Nanobody design against a Streptomyces lysophospholipase

The target is an alpha-beta hydrolase superfamily lysophospholipase from Streptomyces, possibly just one domain of it.

Target sequence: MTSGTLTTHDGTRIAHRDHHPTGRPTTTFLLLHGLAGHQGEWGTLAAQLSADGHRVVTYDARGHGVSTRTPATTTREAHVQDAIALIADLDWPP

Starting nanobody, numbered sequentially along the chain: EVQLVESGGGLVQAGGSLRLSCAASGFTGTNILITWYRQAPGKEREWVAAIDDDGSTYYADSVKGRFTISRDNSKNTVYLQMNSLKPEDTAVYYCNVLEELPGGMLKVYWGQGTQVTVSS

All structures and binding effects here come from computation, not measurement.

The first design makes L98F in the binder's CDR3, and predicted binding is weaker than for the starting nanobody, which remains the running best. Leu98 rests against the target's Ile87, while Phe98 also reaches Leu30 and Ala83. An aromatic ring suits such nonpolar surroundings in principle, so the contacts do not explain the loss.

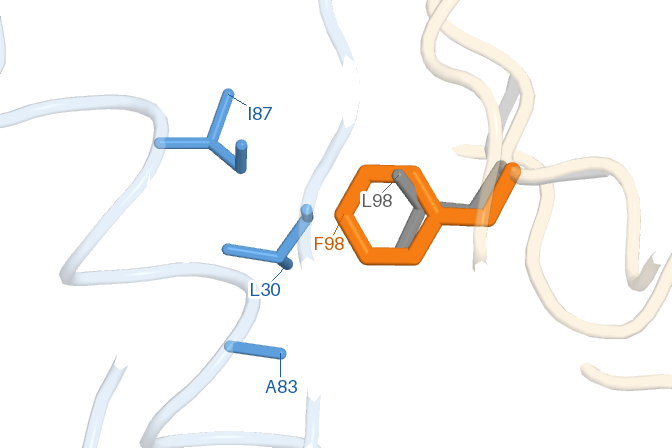
L98F beside target Leu30, Ala83 and Ile87, with the old side chain gray, the new one orange and the target's residues blue. Dashes in these pictures mark polar contacts in a single prediction; the text goes by what most predictions agree on, which may be fewer bonds.

Combining A50E in CDR2 with N96G at the base of CDR3 is computed to be very unfavorable. The binder's Ala50 and Asn96 lightly touch the target's Ile84 and Ile87, respectively, and the mutant has no reliable modelled complex. A charge beside isoleucine or a loosened loop base could be responsible.

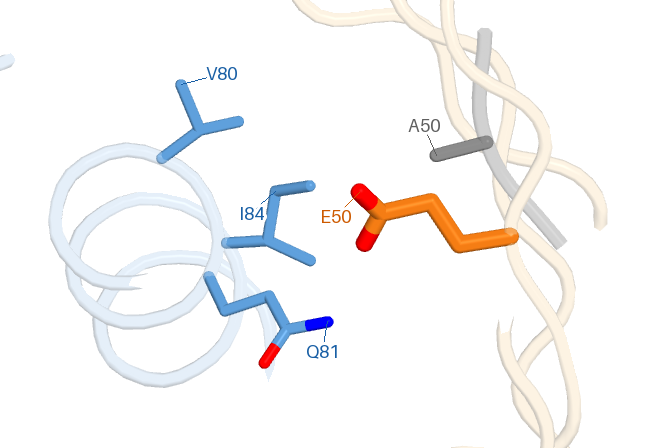
A50E with target Val80, Gln81 and Ile84.

L33G in CDR1, together with G104D, L106M and V108A in CDR3, is expected to hurt. Gly33 gives up leucine's contact with the target's Val80 and Ile84. Ala108 keeps its backbone hydrogen bond to target Thr28 but loses valine's packing against Thr28 and Trp92. Asp104 adds a backbone bond to target Leu32 and Met106 reaches Tyr59, but the lost hydrophobic contact may outweigh these gains.

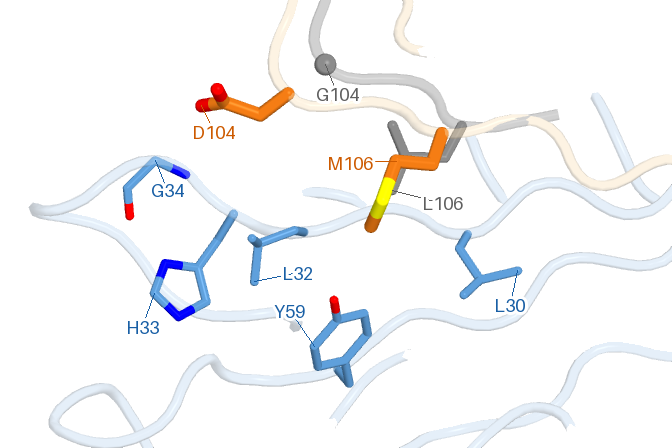
L106M and G104D with target Leu30, Leu32 and Tyr59.

T35N in CDR1, A50G and D52E in CDR2, and L98F are together predicted to be harmless, though no improvement. Asn35 grazes the target's Ile84 as threonine does, Gly50 loses that touch, and Phe98 lies against Ala83, Ile84 and Ile87. Glu52 keeps the salt bridge to target Arg76 while the binder's Asp53 and Asp54 lose theirs, hinting that some of this acidic cluster is dispensable.

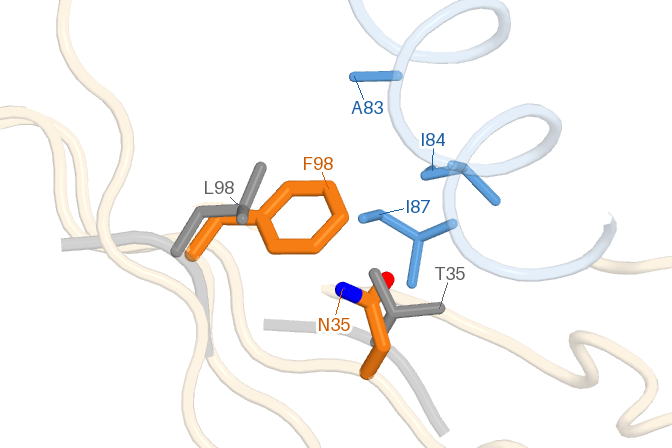
L98F and T35N with target Ala83, Ile84 and Ile87.

For D54K in CDR2 with N96I, the predicted effect is negative. Lys54 lies against the target's Arg76, replacing a salt bridge with a probably repulsive pair of positive charges. Ile96 makes no lasting contact, and the binder's framework Trp110 trades target Ile87 for Pro93, so either mutation could contribute.

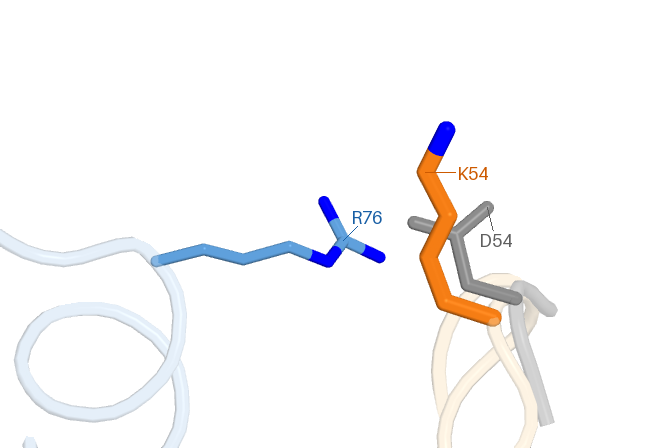
D54K with target Arg76.

G103E in CDR3 is computed to be neutral. Glycine and glutamate both only brush the target's Trp42, and the new charge finds no partner.

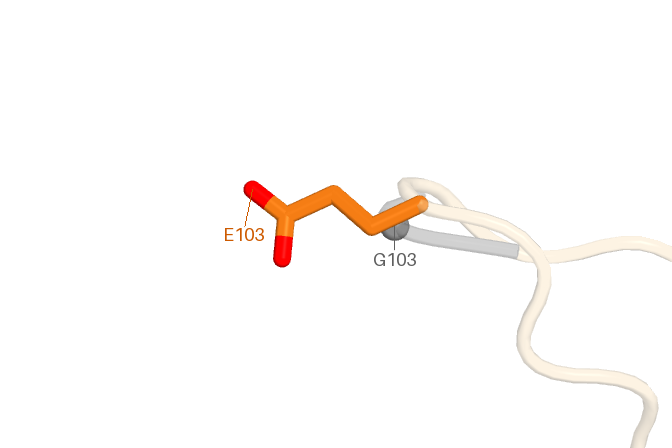
G103E, with no target residue near enough to be drawn.

With D54G and L106Y, predicted binding is about unchanged. Gly54 loses the salt bridge to the target's Arg76. Tyr106 keeps leucine's backbone bond and packing with target Leu30, and the binder's Gly104 gains a backbone bond to Leu32. Either the salt bridge is worth little or changes in CDR3 offset its loss.

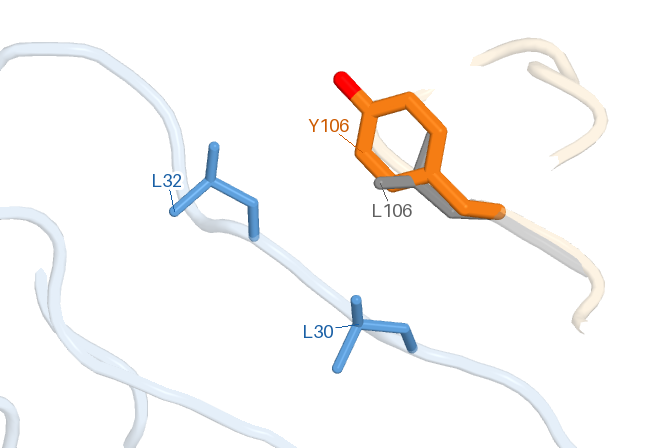
L106Y with target Leu30 and Leu32.

D54N alone is predicted to be helpful, and this design becomes the running best. Asn54 exchanges the salt bridge with the target's Arg76 for a glancing contact, which does not itself explain a gain. With the binder's Asp52 and Asp53 already engaging that arginine, a neutral amide may relieve crowding of negative charge while keeping aspartate's shape.

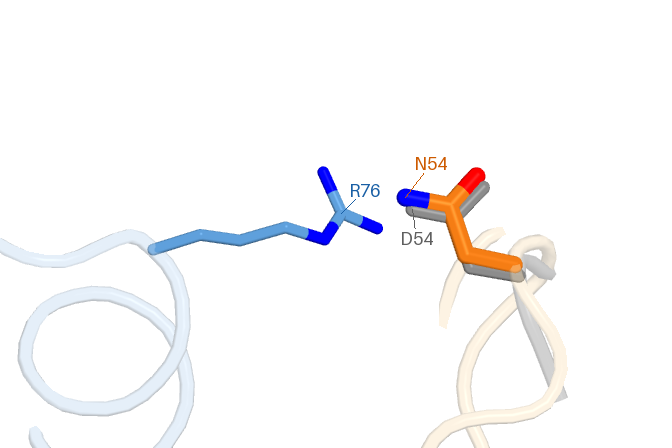
D54N with target Arg76.

The predicted effect of N54G and Y58K in CDR2, plus L106E and V108W in CDR3, is strongly negative. No dependable complex emerges. In the running best, the binder's Tyr58 covers target Glu77 and Val80, Leu106 lies on Leu30, and Val108 fits against Thr28 and Trp92. Charges at two packing positions and a bulky ring at another are all plausible causes; Gly54, tolerated earlier, is less suspect.

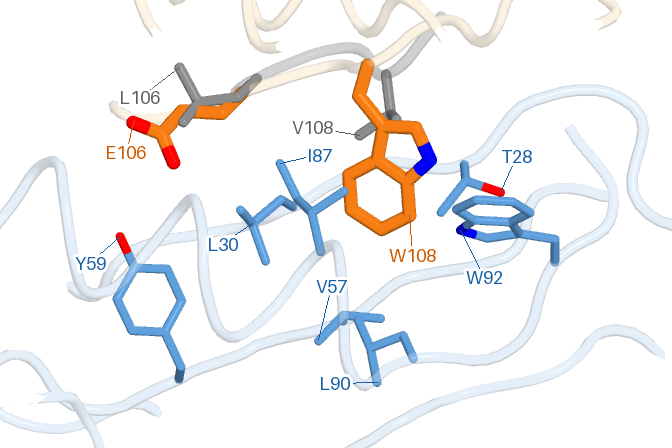
V108W and L106E with target Thr28, Leu30, Ile87 and Trp92.

G103Y is computed to be neutral. Tyr103 loses glycine's faint touch on the target's Trp42 and forms no persistent contact. Like glutamate, it suggests that this side chain contributes little to the interface.

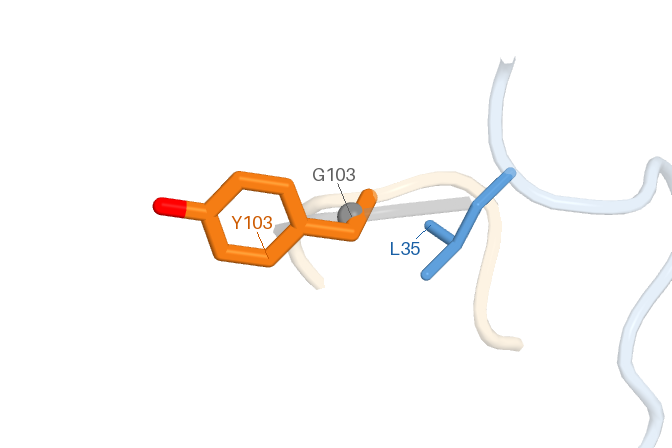
G103Y with target Leu35.

D52H with L106P is expected to hurt badly, and the model cannot place the binder with confidence. Histidine removes the negative charge that binder Asp52 offers target Arg76. Proline lacks the backbone NH used in strand pairing, so it probably disrupts the hydrogen bonding between binder position 106 and target Leu30. Their effects cannot be separated.

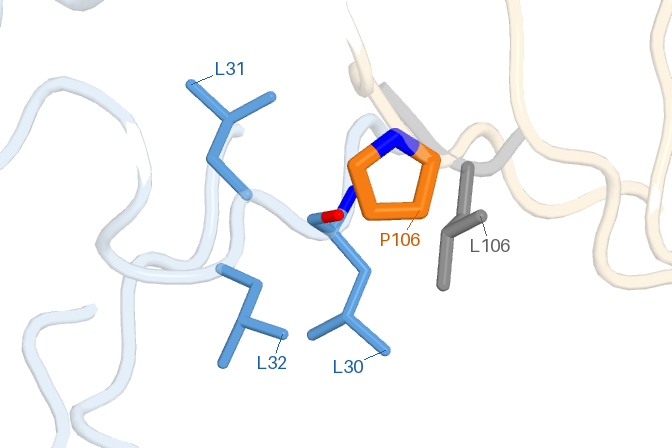
L106P with target Leu30, Leu31 and Leu32.

G104R with L106I gives stronger predicted binding, and both are carried into the running best. Gly104 skims the target's Leu30 and Leu32, whereas Arg104 extends its light contacts to Leu31, His33, Leu35 and Trp42. Ile106 retains the backbone bond and packing with target Leu30, and its branched side chain generally favors a strand. The binder's Val108 gains contact with target Leu30 and Ile87, although Tyr37 loses its packing against target Ile84 and Asp53 its salt bridge. A better seated CDR3 may explain the gain.

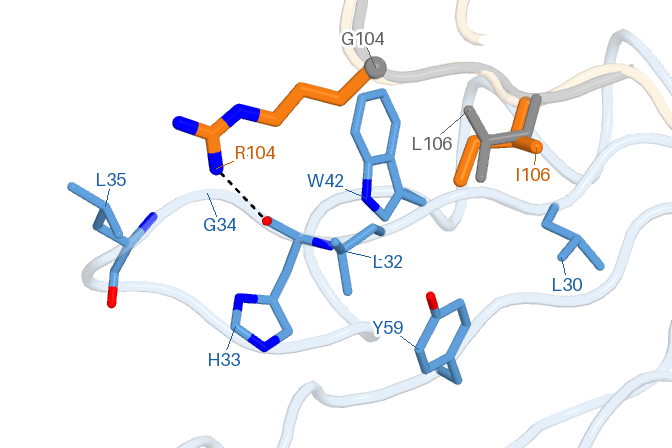
L106I and G104R with target Leu30, Leu32, Leu35 and Trp42.

D53T in CDR2, with L98Q, E100P and M105L in CDR3, is computed to be favorable, and all four join the running best. Thr53 hydrogen-bonds to the target's Arg76, which Asp53 now only grazes. Gln98 swaps leucine's contact with target Ile87 for a hydrogen bond to the Ala83 backbone. Leu105 lies against target Phe29 and Leu31 as methionine does. Pro100, like glutamate, stays clear of the target but may stiffen the loop. The binder's Arg104 also gains a backbone bond to target Leu32 and settles against Trp42. No single mutation can be given the credit.

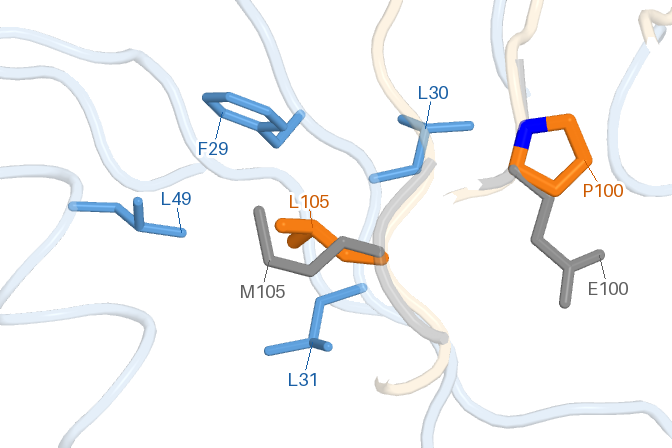
M105L and E100P with target Phe29, Leu30, Leu31 and Leu49.

T35S with L105R is predicted to be very harmful, leaving no trustworthy binding geometry. The binder's Thr35 has only marginal contact with target Ile84, whereas Leu105 sits on Phe29 and Leu31. Forcing a charge onto that hydrophobic patch is the likelier cause, though it is not tested alone.

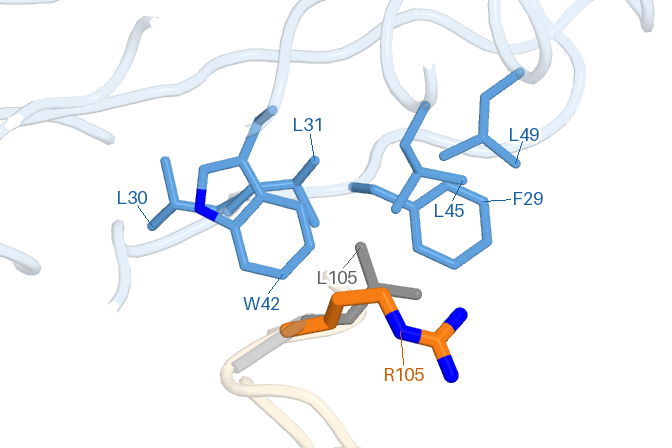
L105R with target Phe29, Leu31, Trp42 and Leu45.

Predicted binding is weaker with S56T in CDR2 plus R104G, L105M and I106Y. Thr56, like serine, just brushes the target's Arg76 and Glu77, and Met105 and Tyr106 preserve their predecessors' contacts. Gly104 keeps the backbone pairing with target Leu32 but loses arginine's additional hydrogen bond there and its packing against Leu35 and Trp42. That loss is a plausible cause, though the binder's Val108 also shifts from target Leu30 to Trp92.

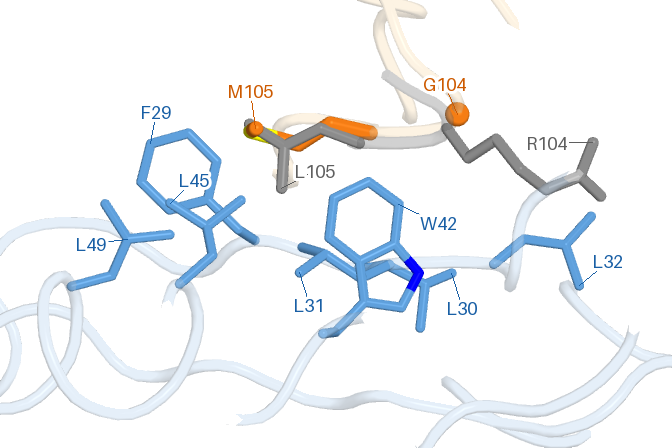
R104G and L105M with target Phe29, Leu31, Leu32 and Trp42.

N54Y, N96L, Q98L and L105V together are computed to be strongly unfavorable. Tyr54 and Val105 keep the same target partners as the residues they replace, and Leu96 reaches target Trp92. Leu98 regains target Ile87 but gives up the bond to Ala83. The binder's Thr53 also loses its bond to target Arg76, and Val108 its contact with Ile87. The new hydrophobic contacts apparently do not repay these losses.

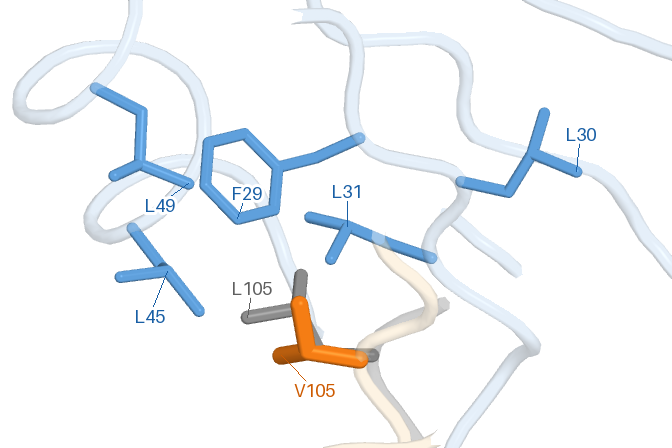
L105V with target Phe29, Leu31, Leu45 and Leu49.

A50T and T53L in CDR2, with I106L and K107R in CDR3, have a large negative predicted effect and yield no credible complex. Leu53 cannot make threonine's hydrogen bond to the target's Arg76, and Thr50 may crowd Ile84, against which Ala50 now rests. Arg107 replaces a lysine lying along target Thr27 and Phe29. Leu106 is accommodated in earlier designs, but the cause remains unresolved.

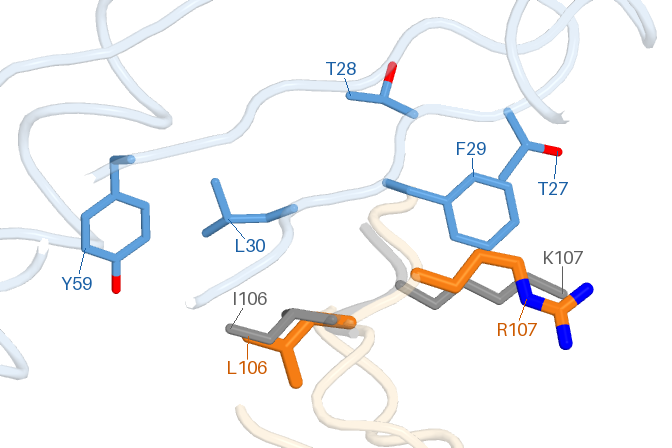
I106L and K107R with target Thr27, Phe29 and Leu30.

The best design overall carries D53T, D54N, L98Q, E100P, G104R, M105L and L106I. Its modelled interface is confident, and its predicted binding is much stronger than at the start.

Final sequence: EVQLVESGGGLVQAGGSLRLSCAASGFTGTNILITWYRQAPGKEREWVAAIDTNGSTYYADSVKGRFTISRDNSKNTVYLQMNSLKPEDTAVYYCNVQEPLPGRLIKVYWGQGTQVTVSS

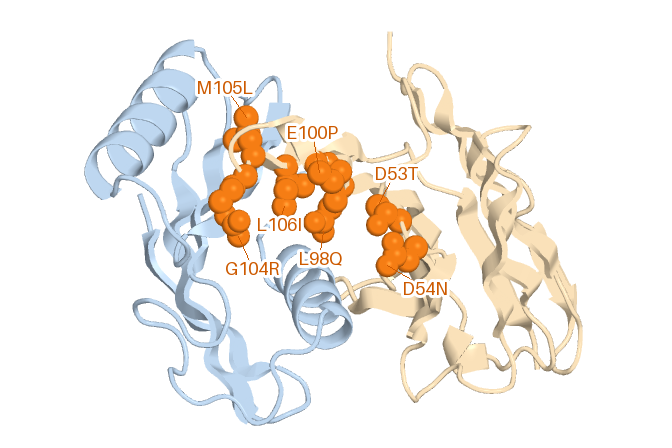
The whole final complex, with the target pale blue, the binder pale orange and side chains that differ from the start as orange spheres.

The predictions favor a CDR3 that pairs like a strand with the target, with binder positions 104, 106 and 108 bonding to the backbones of target Leu32, Leu30 and Thr28. The preferred binder side chains are a long arginine at 104 against target Leu35 and Trp42, leucine at 105 against Phe29 and Leu31, and branched hydrophobics at 106 and 108 against Leu30, with Lys107 lying along Thr27 and Phe29. Binder position 103 tolerates very different residues.

On the target's helix, the predictions favor covering Val80, Ile84 and Ile87 with the binder's Leu33, Tyr37, Trp47, Tyr58, Trp110 and a small Ala50, while Gln98 bonds to the backbone of target Ala83. Target Arg76 appears best served by the binder's acidic Asp52 alongside neutral, polar Thr53 and Asn54. The predictions disfavor phenylalanine alone at 98. With less certainty, since these mutations come in groups, they also disfavor charges at binder positions 50, 58, 105 and 106, proline at 106, lysine at 54, and trimming the side chains at 33, 104 and 108.